Biochemist: One aspartate stands out on this target, a Trm112 family protein from a Gammaproteobacteria bacterium: it carries a negative charge right beside a greasy stretch of loop. Here are the target and the 88-residue minibinder we start from.
Target: MSINQKLLDMLCCPATKIPVVKLEKEALSDLNSKIESGEVFYNDGVKVEAQIKEALITKNNELIYVVEDGIPIMITEKSIAADFIDQNLL
Starting design: DEEELYEVEIIKEEDGTIIVEIIDPNGEKIVMLAVKNADKLLEFFKSYSKLTKGVFKSSNNSVKFYFKNKKDAKSLMKLALKLAKLLQ

Modelled complex:
């Protein structure tokens, strides 16, 4: 289940209160490519193993949160630094 | 049985942001999100808790619901997300 835009406009990063937007298709594809290569880690240092179907990014392009079954997982330890993504795609 | 419960907590922070989180039986947060402009969400769930036969706790700025499994806890969170956009 995908997050609709009305709900998305209400969501923010719990720690910083910075709004979030959808991670766009091209940026998500780049992230998934790097996940496949074993290059991506959660903030707690655990390697990201699974492909991501939906994600959100903070408007300051710093943090990525995975969406699972329509539920954003906005836990700091399970965030992904946007630095892993080719910055030209953000 | 209380030792094996998932907790869904809905919390209003000082800046008015509503935090919705799921905490597993070990005390670890497994889902967390923040919603702005959802002042009515906490009020709704406080009233909802009075109408249910489930286990809950309530305070001025929070309400907690307890479930025996993760699926039911996630279902309450999905309801919270649906209501957040409807109640604004």
């Amino acid at each position: 289940m995908s997050i609709n835009q009305k709900l998305l406009d209400m969501l923010c990063c719990p720690a910083t209160k910075i709004p979030v937007v959808k991670l766009e298709k091209e940026a998500l594809s780049d992230l998934n490519s790097k996940i496949e290569s074993g290059e991506v880690f959660y903030n707690d240092g655990v390697k990201v193993e699974a492909q991501i179907k939906e994600a959100l990014i903070t408007k300051n392009n710093e943090l990525i949160y995975v969406v699972e079954d329509g539920i954003p997982i906005m836990i700091t330890e399970k965030s992904i630094a946007a630095d892993f993504i080719d910055q030209n795609l953000l | 049985d209380e030792e094996e419960l998932y907790e869904v907590e809905i919390i209003k922070e000082e800046d008015g942001t509503i935090i919705v989180e799921i905490i597993d039986p070990n005390g670890e947060k497994i889902v967390m999100l923040a919603v702005k402009n959802a002042d009515k969400l906490l009020e709704f769930f406080k009233s909802y808790s009075k109408l249910t036969k489930g286990v809950f706790k309530s305070s001025n700025n929070s309400v907690k619901f307890y479930f025996k499994n993760k699926k039911d806890a996630k279902s309450l969170m999905k309801l919270a997300l649906k209501l957040a956009k409807l109640l604004q």
How does the binder meet that aspartate?

Structural biologist: It is the target's D69, and the binder's K78, on helix 2, forms a salt bridge with it. Next door, the target's I71, P72, I73 and M74 lie against the binder's strand 3 and helix 2. Strand 3 also reaches the target's P14, while the binder's E13 and D15 pair with the target's K17. All of this is modelled: both the structures and the changes in binding are predictions, not measurements.

Biochemist: The first trial takes the starting design as the parent sequence and makes four edits: E13L on strand 1, T17Y on strand 2, M32Y on strand 3 and K36V in the loop after it. Does the binder bind the target better with them?

Structural biologist: No, far worse, by prediction. In the parent sequence, E13 and T17 both contact K17, M32 packs against P14, and K36 touches C12 and K17. With the edits, the model settles on no reliable pose, so the new contacts can't be read. Losing E13's negative charge may leave K17 poorly matched, but the four edits can't be separated. The parent sequence stays.

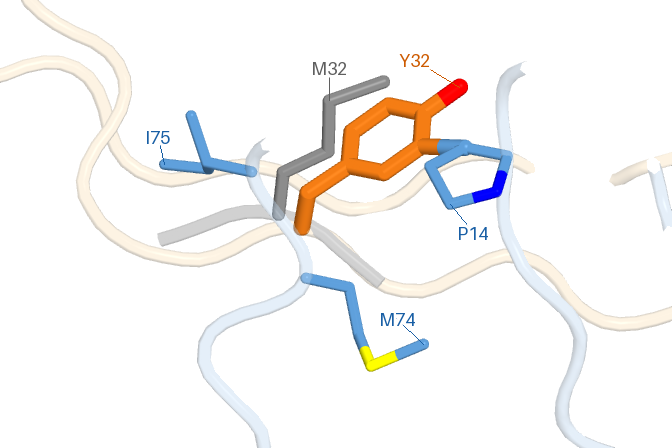
Close-up of M32Y near the target's P14, M74 and I75, with the old side chain gray, the new one orange and the target blue. Each close-up shows one of several predicted models, with close polar atoms joined by dashes; the text follows the consensus of the predictions, so the two can differ.

Biochemist: Next come M32A and L33Y on strand 3, N37V in the following loop and K78G on helix 2. What do they do to the strength of the complex?

Structural biologist: Nothing notable is predicted. A32 gives up P14 but keeps its backbone hydrogen bond with M74. Y33 trades M74 for L11 and I71, holding on to P72. G78 loses the salt bridge with D69, and V37 grazes M10 just as N37 does. I19 now packs against P14 and K29 against I75, which may offset the losses. The parent sequence is unchanged.

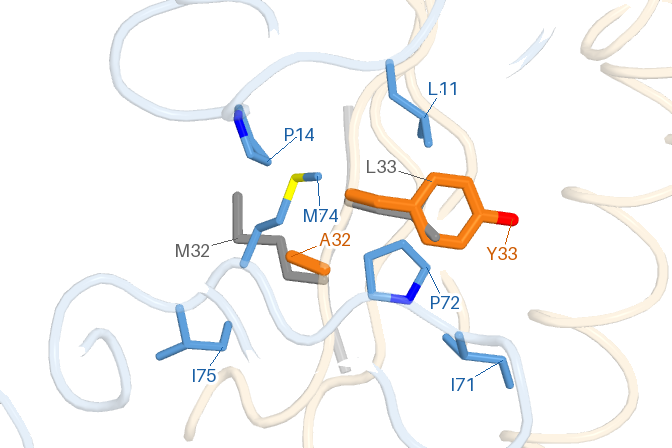
Close-up of L33Y and M32A near the target's L11, P14, I71, P72, M74 and I75.

Biochemist: This trial combines L33M and V35I on strand 3, A38W in the loop and K85Q near the end of helix 2. How do they change affinity for the target?

Structural biologist: They probably lower it. M33 keeps P72 but loses M74, and I35 still packs against M10. W38 now presses on M10 too, where A38 makes only slight contact. Q85 gains a hydrogen bond to N4 but gives up K6. Crowding by the large tryptophan is one possible reason, though no edit is isolated. We keep the parent sequence.

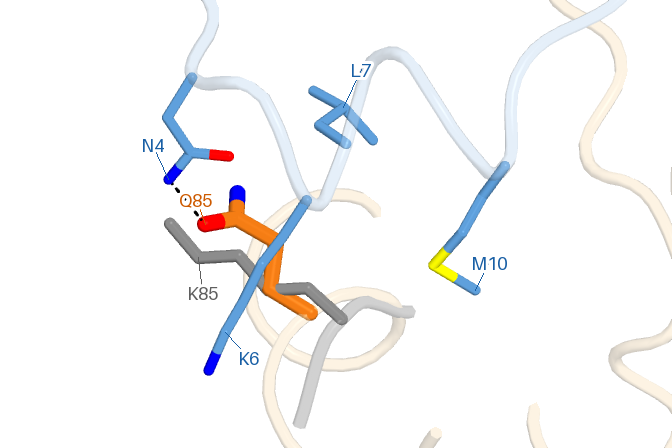
Close-up of K85Q near the target's N4, K6, L7 and M10.

Biochemist: Now two edits, M32W on strand 3 and L81I on helix 2. Would they tighten or loosen the grip on the target?

Structural biologist: Loosen it, by a wide margin in the prediction. M32 normally sits on P14 and L81 on L7, but the edited binder has no dependable pose to inspect. Tryptophan is much bulkier than methionine and may not fit beside P14. L81I could also contribute. The edits are dropped.

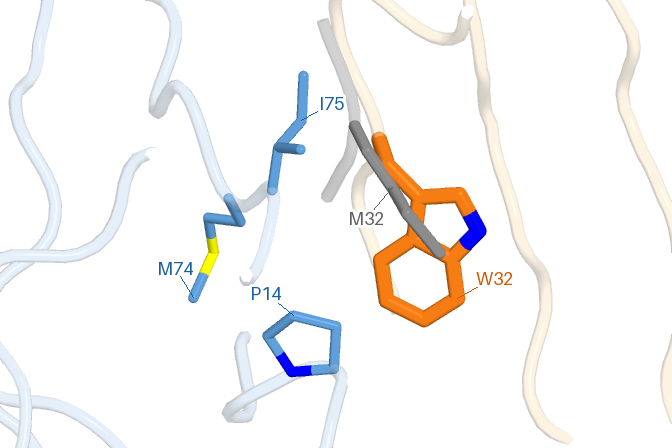
Close-up of M32W near the target's P14, M74 and I75.

Biochemist: Then D15L, in the loop after strand 1, goes in with K85L on helix 2. Does the binder bind better?

Structural biologist: No, about the same, as modelled. L15 has no steady contact, so its salt bridge with K17 is gone. L85 still packs against K6 but loses N4 and the backbone hydrogen bond to K6. E13 still pairs with K17, which may cover for D15. The parent sequence carries on.

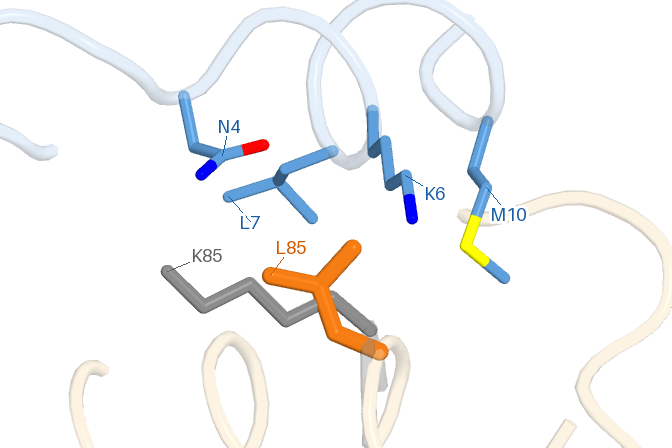
Close-up of K85L near the target's N4, K6, L7 and M10.

Biochemist: K85 changes again, this time to glutamate: K85E with A38G in the loop. What does the pair do to the strength of the complex?

Structural biologist: Nothing notable, the model suggests. E85 hydrogen-bonds to N4 but loses both the packing and the backbone bond at K6. G38 gives up only a slight touch on M10. K36 shifts as well, packing against M10 but losing its hydrogen bond to K17's backbone. These gains and losses may simply balance. The parent sequence remains.

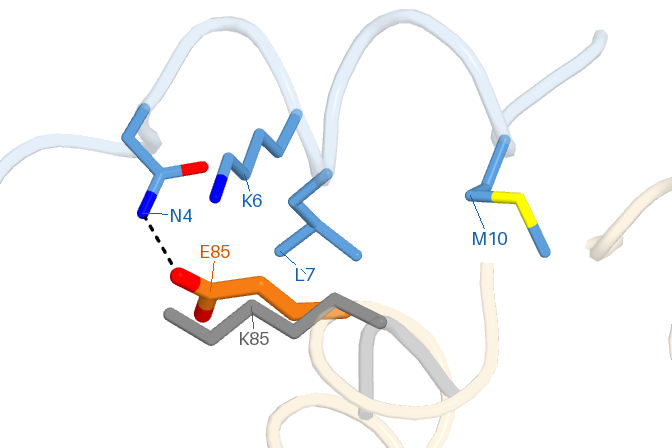
Close-up of K85E near the target's N4, K6, L7 and M10.

Biochemist: The next edits are I19K on strand 2 and L81F on helix 2. How do they change affinity for the target?

Structural biologist: They probably lower it. F81 keeps L7 and adds L11 and P72, yet L33 loses M74, A34 loses C12 and K36 loses its bond to K17. K19 no longer makes even I19's slight contact with P14. A charged lysine may suit that nonpolar proline poorly, but F81 could equally be at fault. Neither edit is kept.

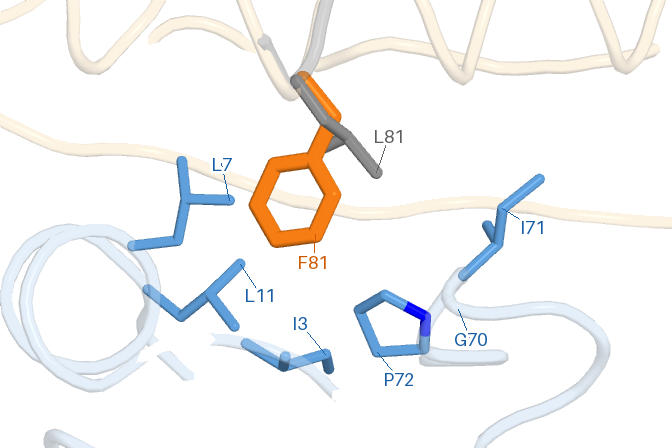
Close-up of L81F near the target's I3, L7, L11, G70, I71 and P72.

Biochemist: Four edits follow: E2V near the start of the chain, M32L and A34G on strand 3, and K85E on helix 2. Would they tighten or loosen the grip?

Structural biologist: Neither, likely. L32 keeps P14 and the backbone bond with M74, and also packs against M74's side. G34 keeps its backbone bond with C12 but no longer packs on C12 or P14. E85 bonds to N4 and stays against K6. Residue 2 has no steady contact either way. Leucine, nonpolar and close to methionine in size, plausibly suits P14. The parent sequence stands.

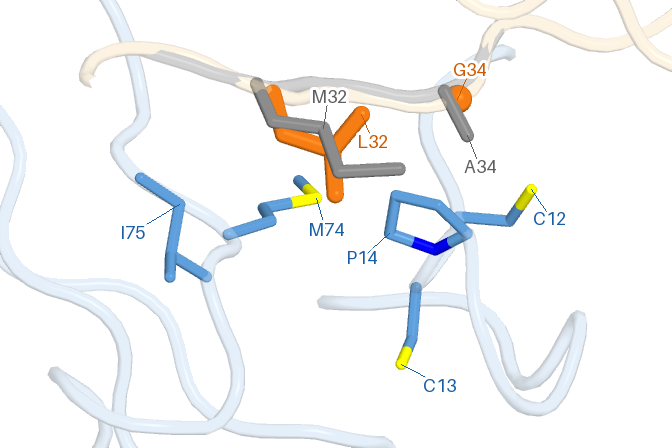
Close-up of M32L and A34G near the target's C12, C13, P14, M74 and I75.

Biochemist: M32W returns, now with A34L beside it, K74N on helix 2 and Q88A at the chain's end. Does the binder bind better?

Structural biologist: No, far worse, by prediction. A34 normally packs against C12 and P14, K74 against I71 and Q88 against M10. No trustworthy pose emerges after the edits. Two larger side chains close to P14 may be too much bulk, though K74N and Q88A are also in play. We return to the parent sequence.

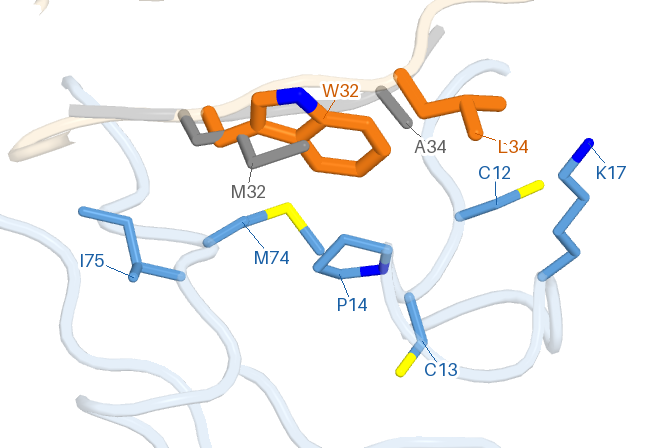
Close-up of A34L and M32W near the target's C12, C13, P14, K17, M74 and I75.

Biochemist: Here the edits are I30F and M32I on strand 3, K36N in the loop and Q88W at the end. What do they do to the strength of the complex?

Structural biologist: They weaken it greatly in the prediction. I32 keeps P14 and adds I75, and W88 keeps M10 and adds a backbone hydrogen bond to K6. F30 only grazes I73 and I75, as I30 does. N36, however, keeps just its backbone bond with M10, losing C12 and K17. Asparagine is shorter than lysine, which may explain that loss, if not the whole drop. The parent sequence stays.

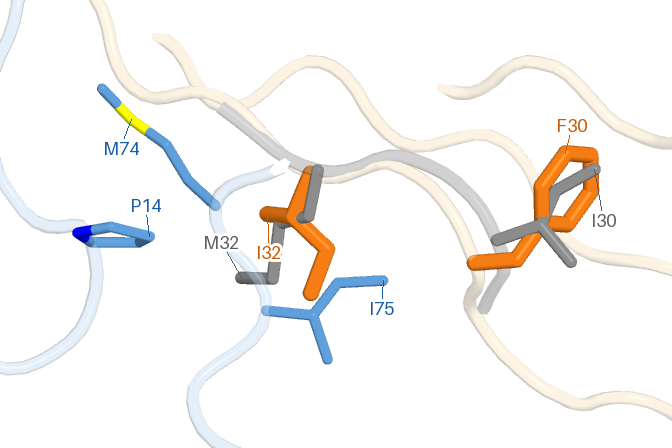
Close-up of M32I and I30F near the target's P14, M74 and I75.

Biochemist: Now two neighbors at the start of strand 3, K29F and I30W. How do they change affinity?

Structural biologist: They probably lower it, and by a lot. F29 touches I75 as lightly as K29 does, while W30 packs against I75 more fully. K36 loses its hydrogen bond to K17's backbone. Those contacts don't account for so large a drop. The edits are set aside.

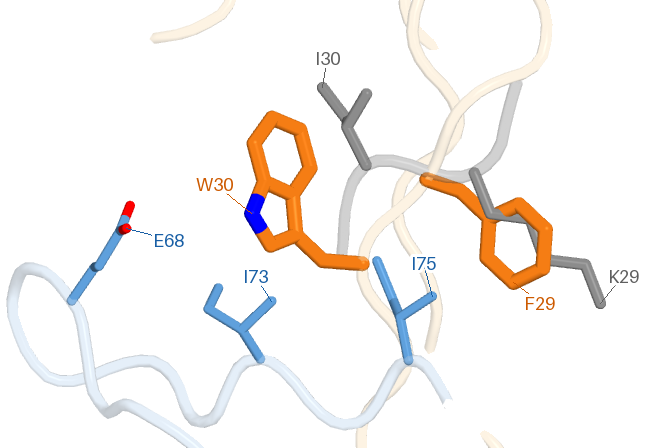
Close-up of I30W and K29F near the target's E68, I73 and I75.

Biochemist: Next, K36R in the loop with A84M on helix 2. Would they tighten or loosen the grip?

Structural biologist: Neither, likely. R36 loses K17 but hydrogen-bonds to the backbone of D9, and it keeps C12 and the backbone bond with M10. M84 packs against L7 and M10, where A84 only brushes M10. L33 loses M74. Arginine is long and positive like lysine, so it may find a substitute partner. The parent sequence is still the starting design.

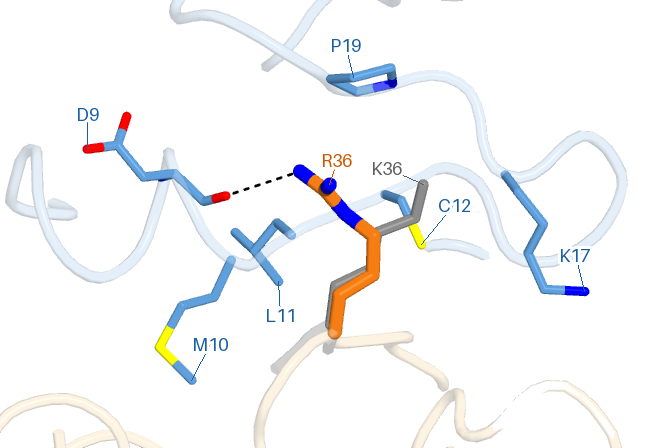
Close-up of K36R near the target's D9, M10, L11, C12, K17 and P19.

Biochemist: A34G and K85E come back as a pair, without E2V and M32L. Does the binder bind the target better?

Structural biologist: Yes, better, by prediction. G34 gives up its packing on C12 and P14 but keeps the backbone bond with C12, and I19 now packs against P14. E85 gains a hydrogen bond to N4 and keeps both contacts with K6. A negative side chain may suit positive K6 better than lysine does, but the pair isn't split. Both edits are carried forward in a new parent sequence.

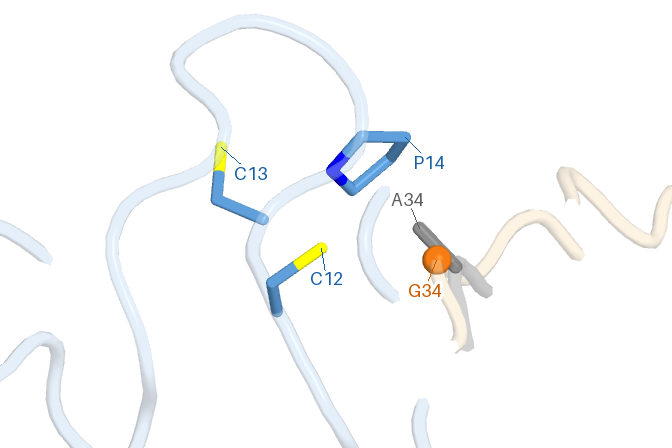
Close-up of A34G near the target's C12, C13 and P14.

Biochemist: On that parent sequence we try L33V on strand 3, K78R and L83M on helix 2, and Q88N at the end. What do they do to the strength of the complex?

Structural biologist: They strengthen it, the model predicts. V33 keeps P72 and M74, and N88 keeps M10. R78 replaces the salt bridge with a hydrogen bond to D69's backbone and still packs against I71. Residue 83 has no steady contact before or after. M32 also gains I75. Arginine keeps a positive charge near D69, which may help, but credit can't be divided. All four edits join the parent sequence.

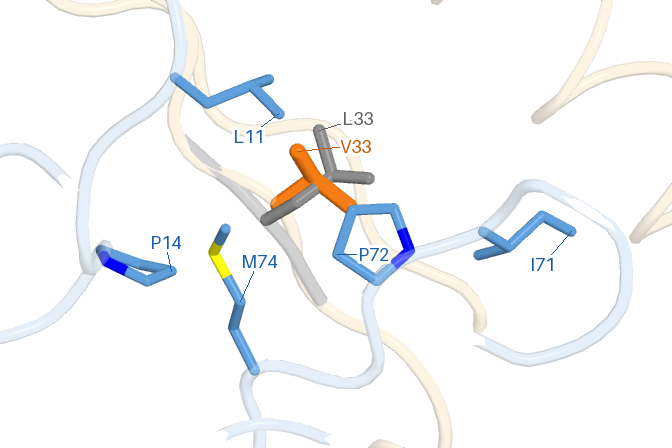
Close-up of L33V near the target's L11, P14, I71, P72 and M74.

Biochemist: Now E13V on strand 1, D15Q in the loop, and I30M and V33F on strand 3. How do they change affinity?

Structural biologist: They probably lower it. F33 adds L11 to P72 and M74, and M30 still only grazes I73 and I75. V13 barely reaches K17, and Q15 has no steady contact. Removing both negative charges may leave K17 without a partner, though the other edits may matter. The parent sequence holds.

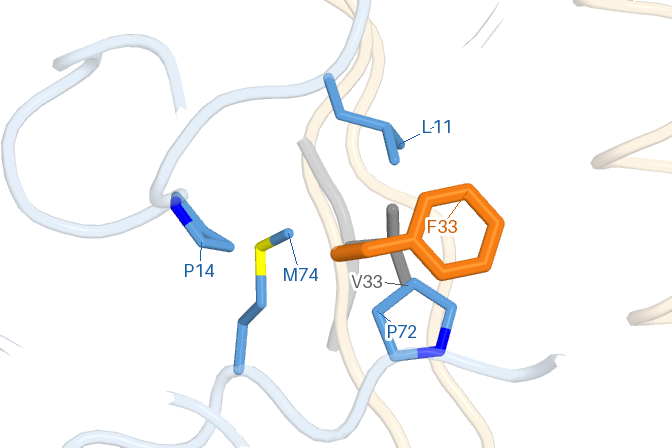
Close-up of V33F near the target's L11, P14, P72 and M74.

Biochemist: This trial brings M32I on strand 3 together with R78K, A84M and E85M on helix 2. Would they tighten or loosen the grip?

Structural biologist: Loosen it, by a large predicted margin. I32 keeps all of M32's contacts, K78 restores the salt bridge with D69, and M84 packs against L7 and M10. M85 loses N4, keeping only a backbone bond to K6 and new packing on L7. Its lack of charge may suit K6 less, but the contacts don't explain so large a fall. Nothing is carried forward.

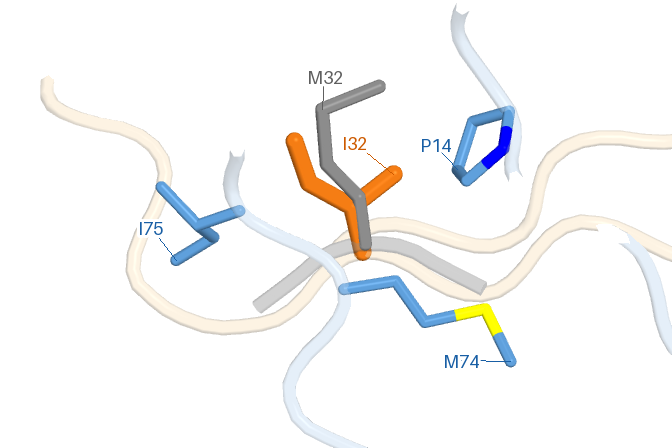
Close-up of M32I near the target's P14, M74 and I75.

Biochemist: Next are E13Q and D15E around the first turn, with V33R and V35G on strand 3. Does the binder bind better?

Structural biologist: No, far worse, as modelled. The binder adopts a different pose, and none of the four edited residues holds a steady contact. The parent sequence has E13 and D15 on K17, V33 on P72 and M74, and V35 on M10. Charged arginine is probably a poor match for that nonpolar surface, but the edits act together. The parent sequence stays.

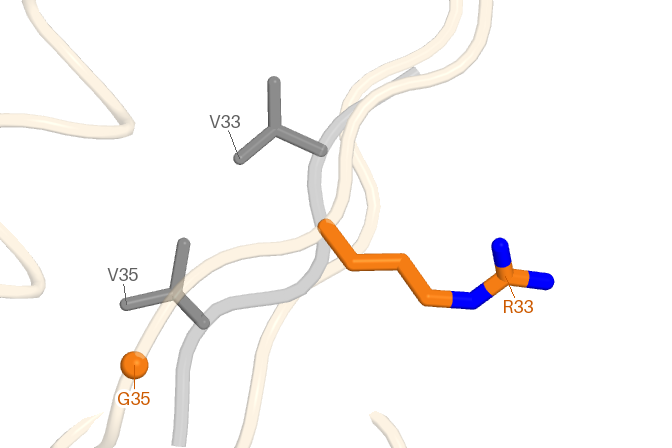
Close-up of V33R and V35G, with the old binder laid onto the new pose and no target residue close enough to be drawn.

Biochemist: Then N37I in the loop, with M77V, R78N and E85W on helix 2. What do they do to the strength of the complex?

Structural biologist: They weaken it, by prediction. V77 keeps I71, and I37 grazes M10 as before. W85 holds K6 and adds L7 but loses N4. N78 keeps I71 but not D69, although K74 picks up a salt bridge there. Neutral asparagine may serve D69 less well than arginine, but no edit is isolated. We keep the parent sequence.

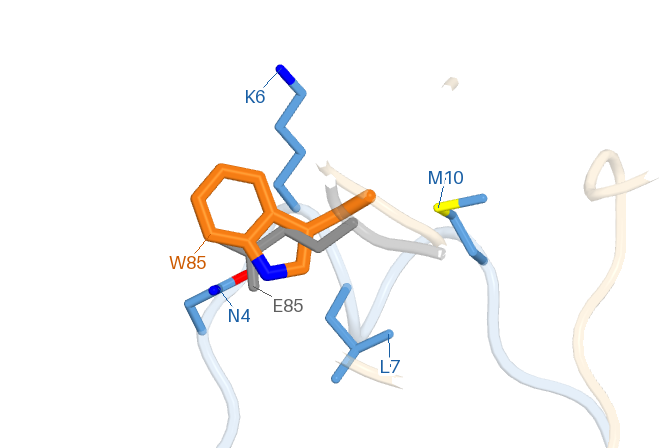
Close-up of E85W near the target's N4, K6, L7 and M10.

Biochemist: And V31A on strand 3, with T52S in a distant loop? How do they change affinity?

Structural biologist: They probably leave it unchanged. V31 packs against I73, while A31 only skims I71, P72, I73 and I75. Residue 52 has no steady contact either way. K29 gains I75 and V33 gains L11, though M32 loses I75. The new packing may make up for the smaller side chain. The parent sequence is kept.

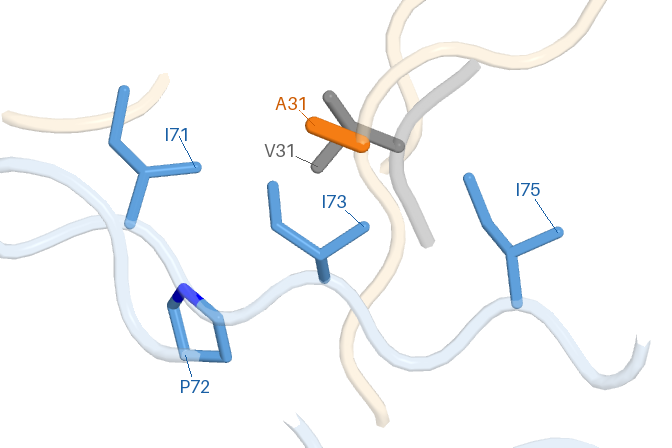
Close-up of V31A near the target's I71, P72, I73 and I75.

Biochemist: Which design is best overall, then?

Structural biologist: The current parent sequence, carrying L33V, A34G, K78R, L83M, K85E and Q88N. It is predicted to bind far better than the starting design, in a confident modelled pose.
Best design: DEEELYEVEIIKEEDGTIIVEIIDPNGEKIVMVGVKNADKLLEFFKSYSKLTKGVFKSSNNSVKFYFKNKKDAKSLMRLALKMAELLN

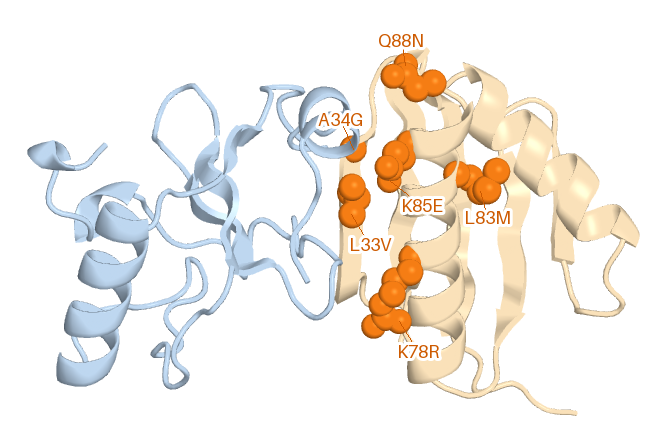
The whole final complex, target pale blue and binder pale orange, with side chains that differ from the start as orange spheres.

Biochemist: So what does this target want from a binder?

Structural biologist: The predictions favor a nonpolar strand 3 against P14, P72 and M74. Position 32 does best with methionine; leucine and alanine appear in trials with little change, while tyrosine, tryptophan and isoleucine appear only in large losses. Position 33 favors valine, and arginine looks risky there. Position 34 favors glycine, and leucine is best avoided. Larger side chains at position 30 also appear only in losing trials.

Biochemist: And the charged spots?

Structural biologist: Near D69, position 78 favors a long positive side chain, ideally arginine, though glycine once costs little in mixed company. Near N4 and K6, position 85 favors glutamate; methionine and tryptophan appear only in losses. For K17, keep E13, since every replacement sits in a losing trial; D15 seems more forgiving. Position 36 favors lysine or arginine over valine or asparagine. On helix 2, keep L81 for L7, and K74 and M77 for I71. At the end, N88 suits M10. Most of these edits were tried in groups, so these are leanings, not rules.